# Minibinder design against a Paenibacillaceae DDE-type integrase

The target is a DDE-type integrase/transposase/recombinase from Paenibacillaceae, possibly a single domain of it. Its binding site consists of strands and adjoining loops, which face an 89-residue helical minibinder. Nothing here has been made or assayed; all structures and outcomes are computed.

Target sequence: MTAHQAKVSDGRVTDNLLKRDFTAQEPNQKWVTDVTQYRIGEERIYLSAIKDLCTHEIIAYHISTRNDNALVLETFRKAFEMQKDVTGLIVHSDQGSQYTSHAYHDMLPTVGAQISMSRRAIA

Starting binder, the first baseline: MVKEEFLEKLEKLRKDFRKNPEEFRELWKEAKGKLNKKDLIEVLAAFIIALKQSGVSADEAIEFFKEFFSEAGDDPDDAVEFLKFLLED

Predicted complex (target, then binder):
């Protein structure tokens, strides 16, 4: 266990690093991520996914009955298991509460990734 | 039956998914009766992603799946949004 230091950000919102450029020339340069829901009867199922803006492939996804921080964190845990060298990666999302969480902002810099955010959902 | 068995059966249909719509209908009906709702959506998501990796366009998959999504849920807008979320670039 590290350290006597924990990163806390009240804002937990970062600048839009993509601006209006949603293209990438190589894999693992820019990822977009979002959560969608699917209603079955009276229940909702949530899917978190990560897409690579170069290949347009889904890098990883996770499904849960809960729309919480763990949904997103598990999606990224899976992604970083498969994609080992992502130094310089920009991950873009909306400002959903999962993406403003302390844990999310701690996780991405540990692999050399940067967080980018917009005011609206991508798509 | 477990979700892995349905995934294996769906994989056999992937190559010819448009040629055997009745076989897919029967498999999906069985899955809806045997899987809980989370596992059902997980099976569906995995299959849709596999179709995308095989080069099936979003328009082709949406056309094929529209009928089946009305049977899986009450809200066709949610079904269309789910397909677009997984399939579109």
């Amino acid at each position: 266990m590290t350290a006597h230091q924990a990163k806390v950000s009240d804002g937990r919102v970062t600048d839009n690093l993509l601006k209006r450029d949603f293209t990438a020339q190589e894999p693992n340069q820019k990822w977009v991520t979002d959560v969608t829901q699917y209603r079955i009867g009276e229940e909702r199922i949530y899917l978190s996914a990560i897409k690579d803006l170069c290949t347009h492939e889904i890098i990883a996804y996770h499904i849960s009955t809960r729309n919480d921080n763990a949904l997103v964190l598990e999606t990224f845990r899976k992604a970083f298991e498969m994609q080992k060298d992502v130094t310089g990666l920009i991950v873009h999302s909306d400002q959903g509460s999962q993406y403003t969480s302390h844990a999310y902002h701690d996780m991405l810099p540990t692999v050399g990734a940067q967080i980018s955010m917009s005011r609206r959902a991508i798509a | 039956m477990v979700k892995e068995e349905f995934l294996e059966k769906l994989e056999k249909l992937r190559k010819d998914f448009r040629k055997n719509p009745e076989e897919f209908r029967e498999l999906w009906k069985e899955a809806k009766g045997k899987l809980n709702k989370k596992d059902l959506i997980e099976v569906l998501a995995a299959f849709i992603i596999a179709l995308k990796q095989s080069g099936v366009s979003a328009d082709e998959a949406i056309e094929f799946f529209k009928e089946f999504f009305s049977e899986a849920g009450d809200d066709p807008d949610d079904a269309v949004e789910f397909l677009k979320f997984l399939l579109e670039d």

## 1. E42Y

Binder Glu42, in helix 3, rests against target Ile63. With tyrosine there, predicted affinity falls sharply. The mutant has no reliable docked position, perhaps because the ring needs more room than this spot offers.

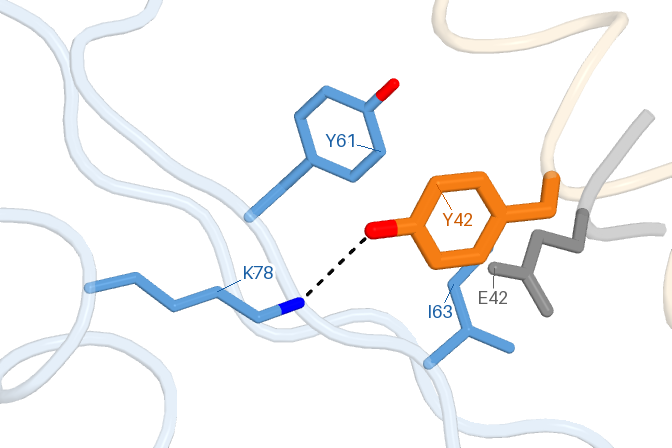
E42Y near target Tyr61, Ile63 and Lys78, with the old side chain gray, the new one orange and target residues blue. Dashes in these pictures mark polar contacts in a single prediction; the discussion ignores those that don't recur across predictions.

## 2. K38F and F85Y

Binder Lys38 (helix 3) touches target Ile63 and Thr65. Binder Phe85 (helix 5) nestles among target Asp34, Val35, Thr36, Leu47 and Ala49, its backbone hydrogen-bonded to target Lys51. The mutant badly underperforms in silico, and its placement is uncertain. A buried hydroxyl at 85 or a bulky ring at 38 could be responsible.

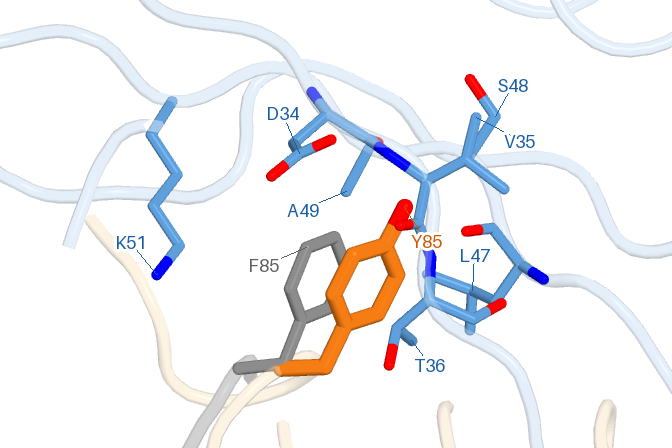
F85Y, overlaid on the baseline pose, with target Asp34, Thr36, Leu47 and Ala49.

## 3. L86R and D89F

Binder Leu86 (helix 5) meets target Leu47, and the binder's terminal Asp89 lies against target His56. Predicted affinity drops steeply, and no convincing complex emerges. Placing a charge beside leucine may be costly, though the edits cannot be separated.

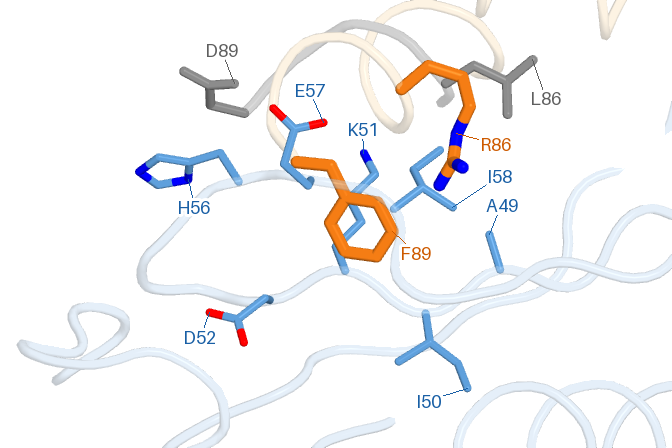
L86R and D89F, overlaid on the baseline pose, near target Lys51, His56 and Ile58.

## 4. F85W

This edit enlarges binder Phe85, the ring seated between target Thr36, Leu47 and their neighbors. The mutant underperforms by a wide margin in silico and cannot be placed with confidence. The indole is probably too large for the space.

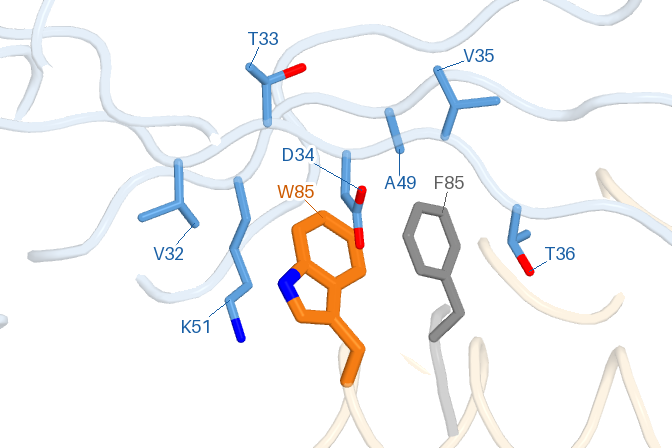
F85W with target Asp34, Val35, Thr36 and Ala49.

## 5. D75N and F85A

Binder Asp75, in a loop, forms a salt bridge with target Arg39, while binder Phe85 covers the patch around target Val35 and Ala49. A large fall in predicted affinity follows, with no dependable binding geometry. Losing the charge, the ring's nonpolar surface, or both could explain it.

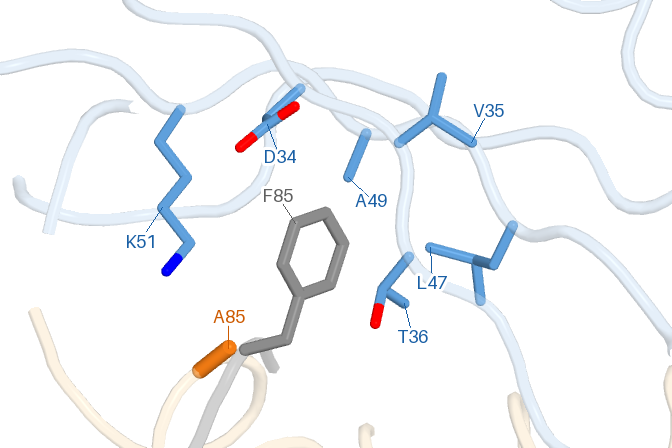
F85A, overlaid on the baseline pose, with target Val35, Thr36, Leu47 and Ala49.

## 6. F82V and F85V

Both helix 5 phenylalanines become valine. Binder Phe82 touches target Thr36, Tyr38 and Leu47, beside the patch under binder Phe85. Predicted affinity falls far below the baseline, and docking is unresolved. Valine likely lacks the reach of these rings, and it also favors helices less.

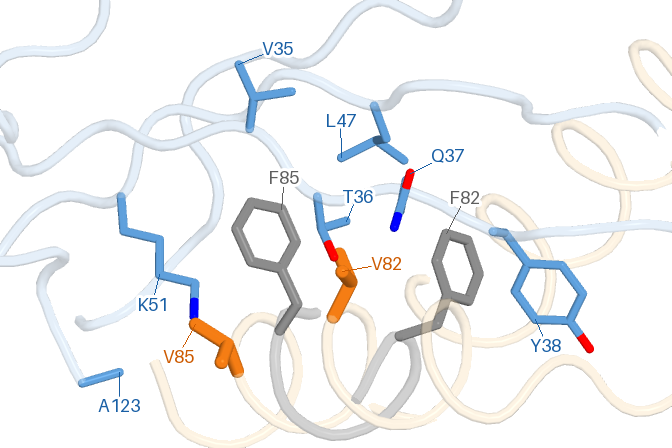
F82V and F85V, overlaid on the baseline pose, with target Thr36, Tyr38 and Leu47.

## 7. E42D and D75A

One edit shortens binder Glu42, next to target Ile63; the other removes the acid that pairs binder Asp75 with target Arg39. In silico the mutant underperforms heavily, without a trustworthy pose. The missing salt bridge is a plausible cause, but neither edit is tested alone.

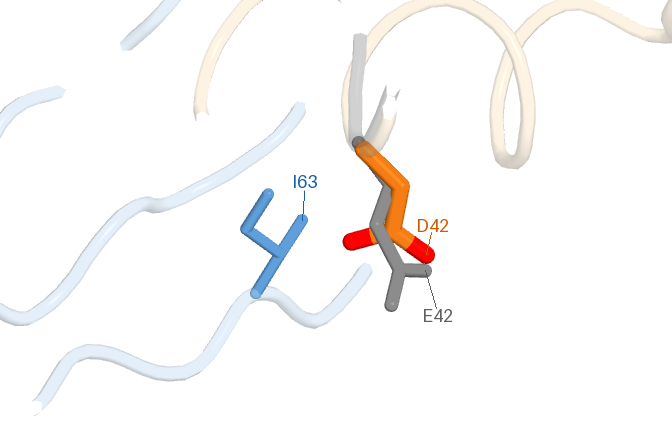
E42D beside target Ile63.

## 8. A45D and D75S

Binder Ala45 (helix 3) grazes target Leu47, Tyr61 and Ile63, and binder Asp75 pairs with target Arg39. Predicted affinity again falls sharply, leaving no credible complex. The mutant brings a carboxylate to a largely nonpolar surface and gives up a charge pair, and either may hurt.

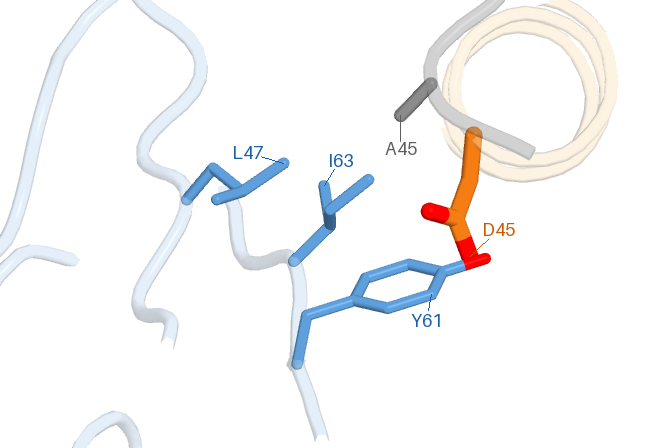
A45D, overlaid on the baseline pose, with target Leu47, Tyr61 and Ile63.

## 9. K37L and L86F

Binder Lys37 (helix 3) lies along target Ile40 and Glu43, and binder Leu86 adjoins target Leu47. The mutant underperforms in silico, and its binding mode is unclear. Leucine cannot complement the glutamate's charge, and phenylalanine may crowd position 86.

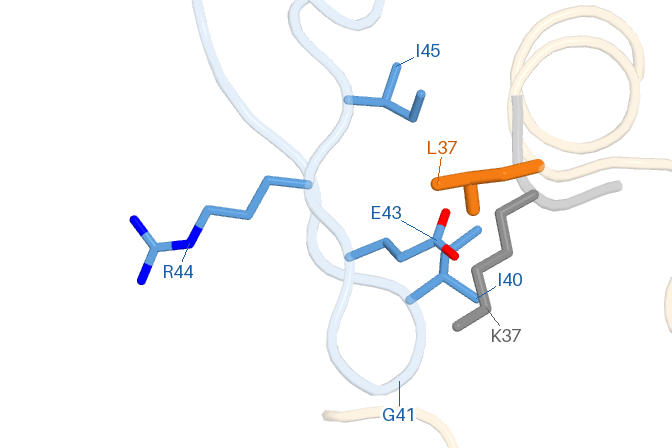
K37L with target Ile40, Glu43 and Ile45.

## 10. A46S

Binder Ala46, in helix 3, just brushes target Tyr61. Predicted affinity is essentially unchanged, so the edit is not kept. Serine makes the same glancing contact, suggesting that this margin accepts a small polar group without benefiting from it.

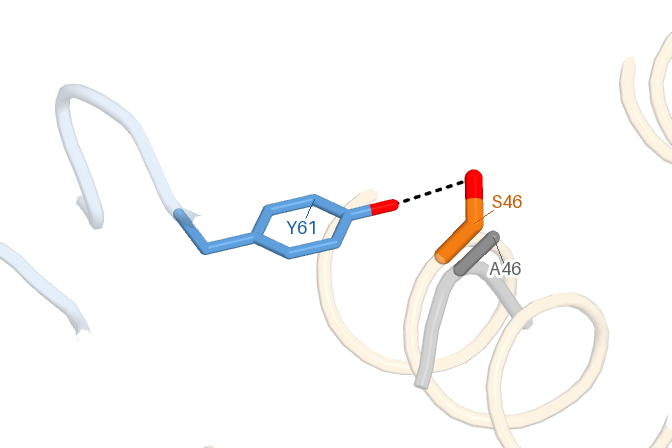
A46S beside target Tyr61.

## 11. F69Y and L86I

Binder Phe69 (helix 4) contacts target Tyr38, and binder Leu86 contacts target Leu47. Although both edits are conservative, predicted affinity falls steeply and no firm pose is found. The added hydroxyl or isoleucine's branching near the backbone may disturb a close fit.

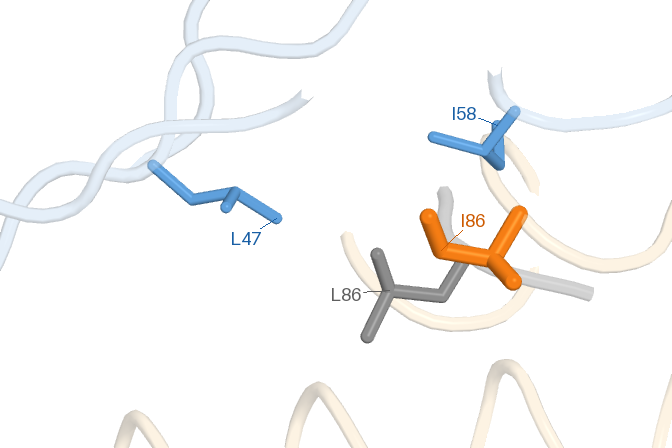
L86I with target Leu47 and Ile58.

## 12. K19G and I41L

Binder Lys19 sits in a loop without lasting target contact, while binder Ile41 (helix 3) touches target Tyr38, Ile40 and Ile45. Predicted affinity rises, and this mutant becomes the baseline. Leu41 keeps target Tyr38 and Ile45 but trades Ile40 for Ile63. Binder Lys37 now reaches target Ile45, and binder Leu44 meets target Tyr38. Leucine may seat the helix better, though Gly19, still off the interface, could contribute indirectly.

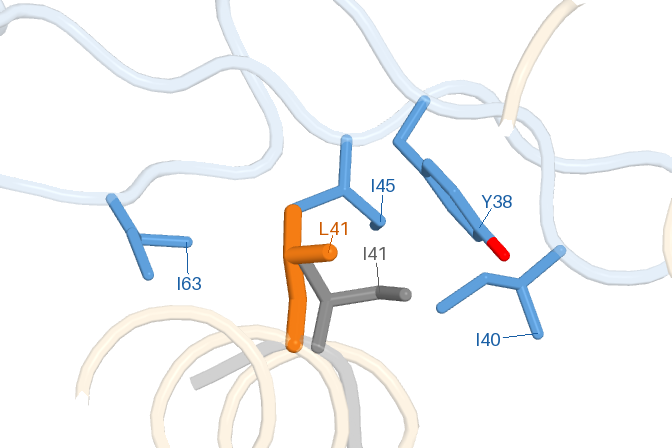
I41L with target Tyr38, Ile40, Ile45 and Ile63.

## 13. R25I

Binder Arg25, in helix 2, has no persistent contact with the target. The mutant outperforms the baseline in silico and replaces it. Ile25 makes no stable contact either, so the interface does not explain the gain; an effect on the binder's own fold is possible.

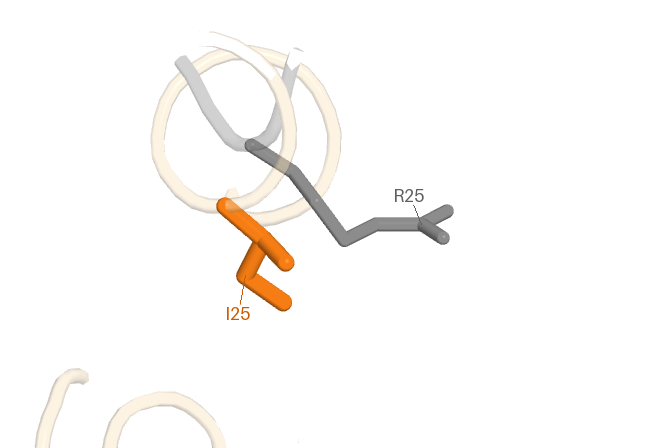
R25I, with no target residue close enough to draw.

## 14. L86F and D89N

Binder Leu86 borders target Leu47, and binder Asp89 now only skims target His56. Predicted affinity drops far below the baseline, with no well-defined complex. This echoes mutant 9 and suggests that phenylalanine fits poorly at 86, although it has a companion edit both times.

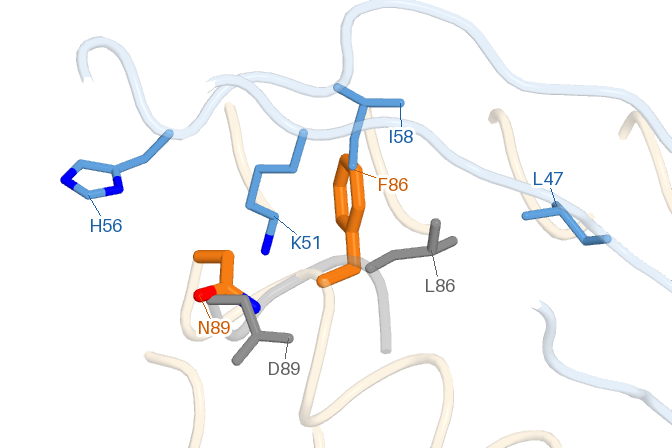
L86F and D89N, overlaid on the baseline pose, with target Leu47, His56 and Ile58.

## 15. L41F and F69Y

Binder Leu41 touches target Tyr38, Ile45 and Ile63, while binder Phe69 now just grazes target Tyr38. The mutant underperforms greatly in silico. Phe41 meets target Ile40 in place of Ile63, and Tyr69 holds no lasting contact. Binder Leu40 loses target Ile40, and binder Glu42 loses the hydrogen bond and packing it has with target Tyr61 in the baseline. The larger ring may displace helix 3, but F69Y could share the blame.

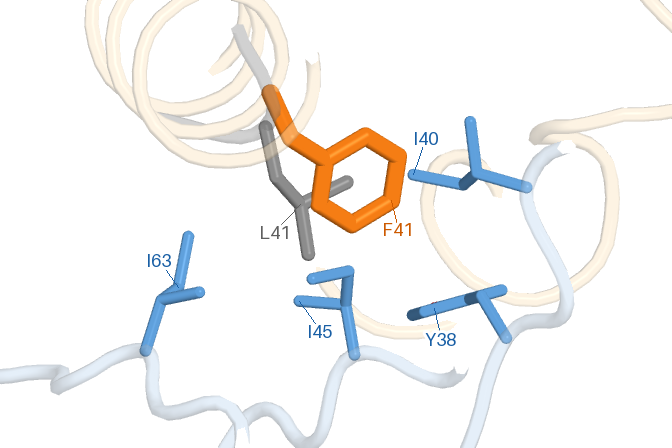
L41F with target Tyr38, Ile40, Ile45 and Ile63.

## 16. K38V and E42D

Binder Lys38 and Glu42 both touch target Ile63, and Glu42 also lies against target Tyr61 and hydrogen-bonds to it. Predicted affinity rises, and both edits are carried forward. Val38 and Asp42 stay on target Ile63, and Asp42 keeps the hydrogen bond while giving up the packing against Tyr61. Shorter side chains may make these contacts with less loss of flexibility. E42D also appears in mutant 7, so that loss probably reflects D75A or the earlier background.

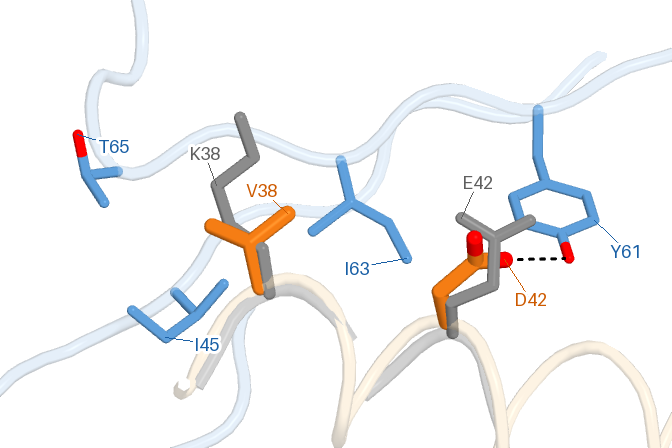
K38V and E42D with target Ile45, Tyr61, Ile63 and Thr65.

## What the target wants

Mutant 16 is the best design overall, carrying K19G, R25I, K38V, I41L and E42D. Its predicted affinity is far above the starting binder's, and its interface is modelled with confidence.

Final binder: MVKEEFLEKLEKLRKDFRGNPEEFIELWKEAKGKLNKVDLLDVLAAFIIALKQSGVSADEAIEFFKEFFSEAGDDPDDAVEFLKFLLED

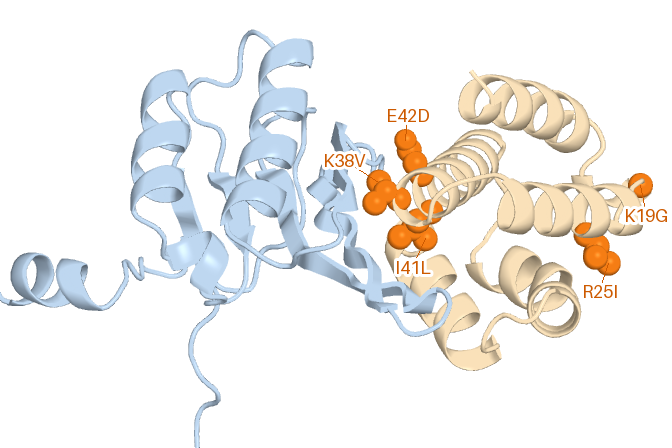
The final complex, with the target pale blue, the binder pale orange and side chains that differ from the start as orange spheres.

The predictions favor nonpolar side chains of closely matched size over the target's strands. On helix 5, keep binder Phe82 against target Thr36, Tyr38 and Leu47, and binder Phe85 between target Val35, Thr36, Leu47 and Ala49.

Along helix 3, they favor aliphatic binder residues: Val38 on target Ile63, Leu41 among target Tyr38, Ile45 and Ile63, a small Ala45 on target Tyr61, and Ile49 on target Ile58 and Tyr61.

Polar contacts complete the modelled interface. Binder Lys37 forms a salt bridge with target Glu43, and binder Asp42 and Asp74 hydrogen-bond to target Tyr61 and Tyr38, respectively. Binder Lys52 bonds to the backbone of target His56, and binder Phe85 and Glu88 make backbone hydrogen bonds with target Lys51.

The predictions most clearly disfavor tryptophan at binder position 85 and tyrosine at 42. Evidence from paired edits also argues against other changes to the helix 5 phenylalanines, aromatics at 38 or 41, an acid at 45 and tyrosine at 69. Binder Asp75 and Leu86 are not among the final contacts, yet every mutant altering either underperforms in silico, so the predictions favor leaving both in place.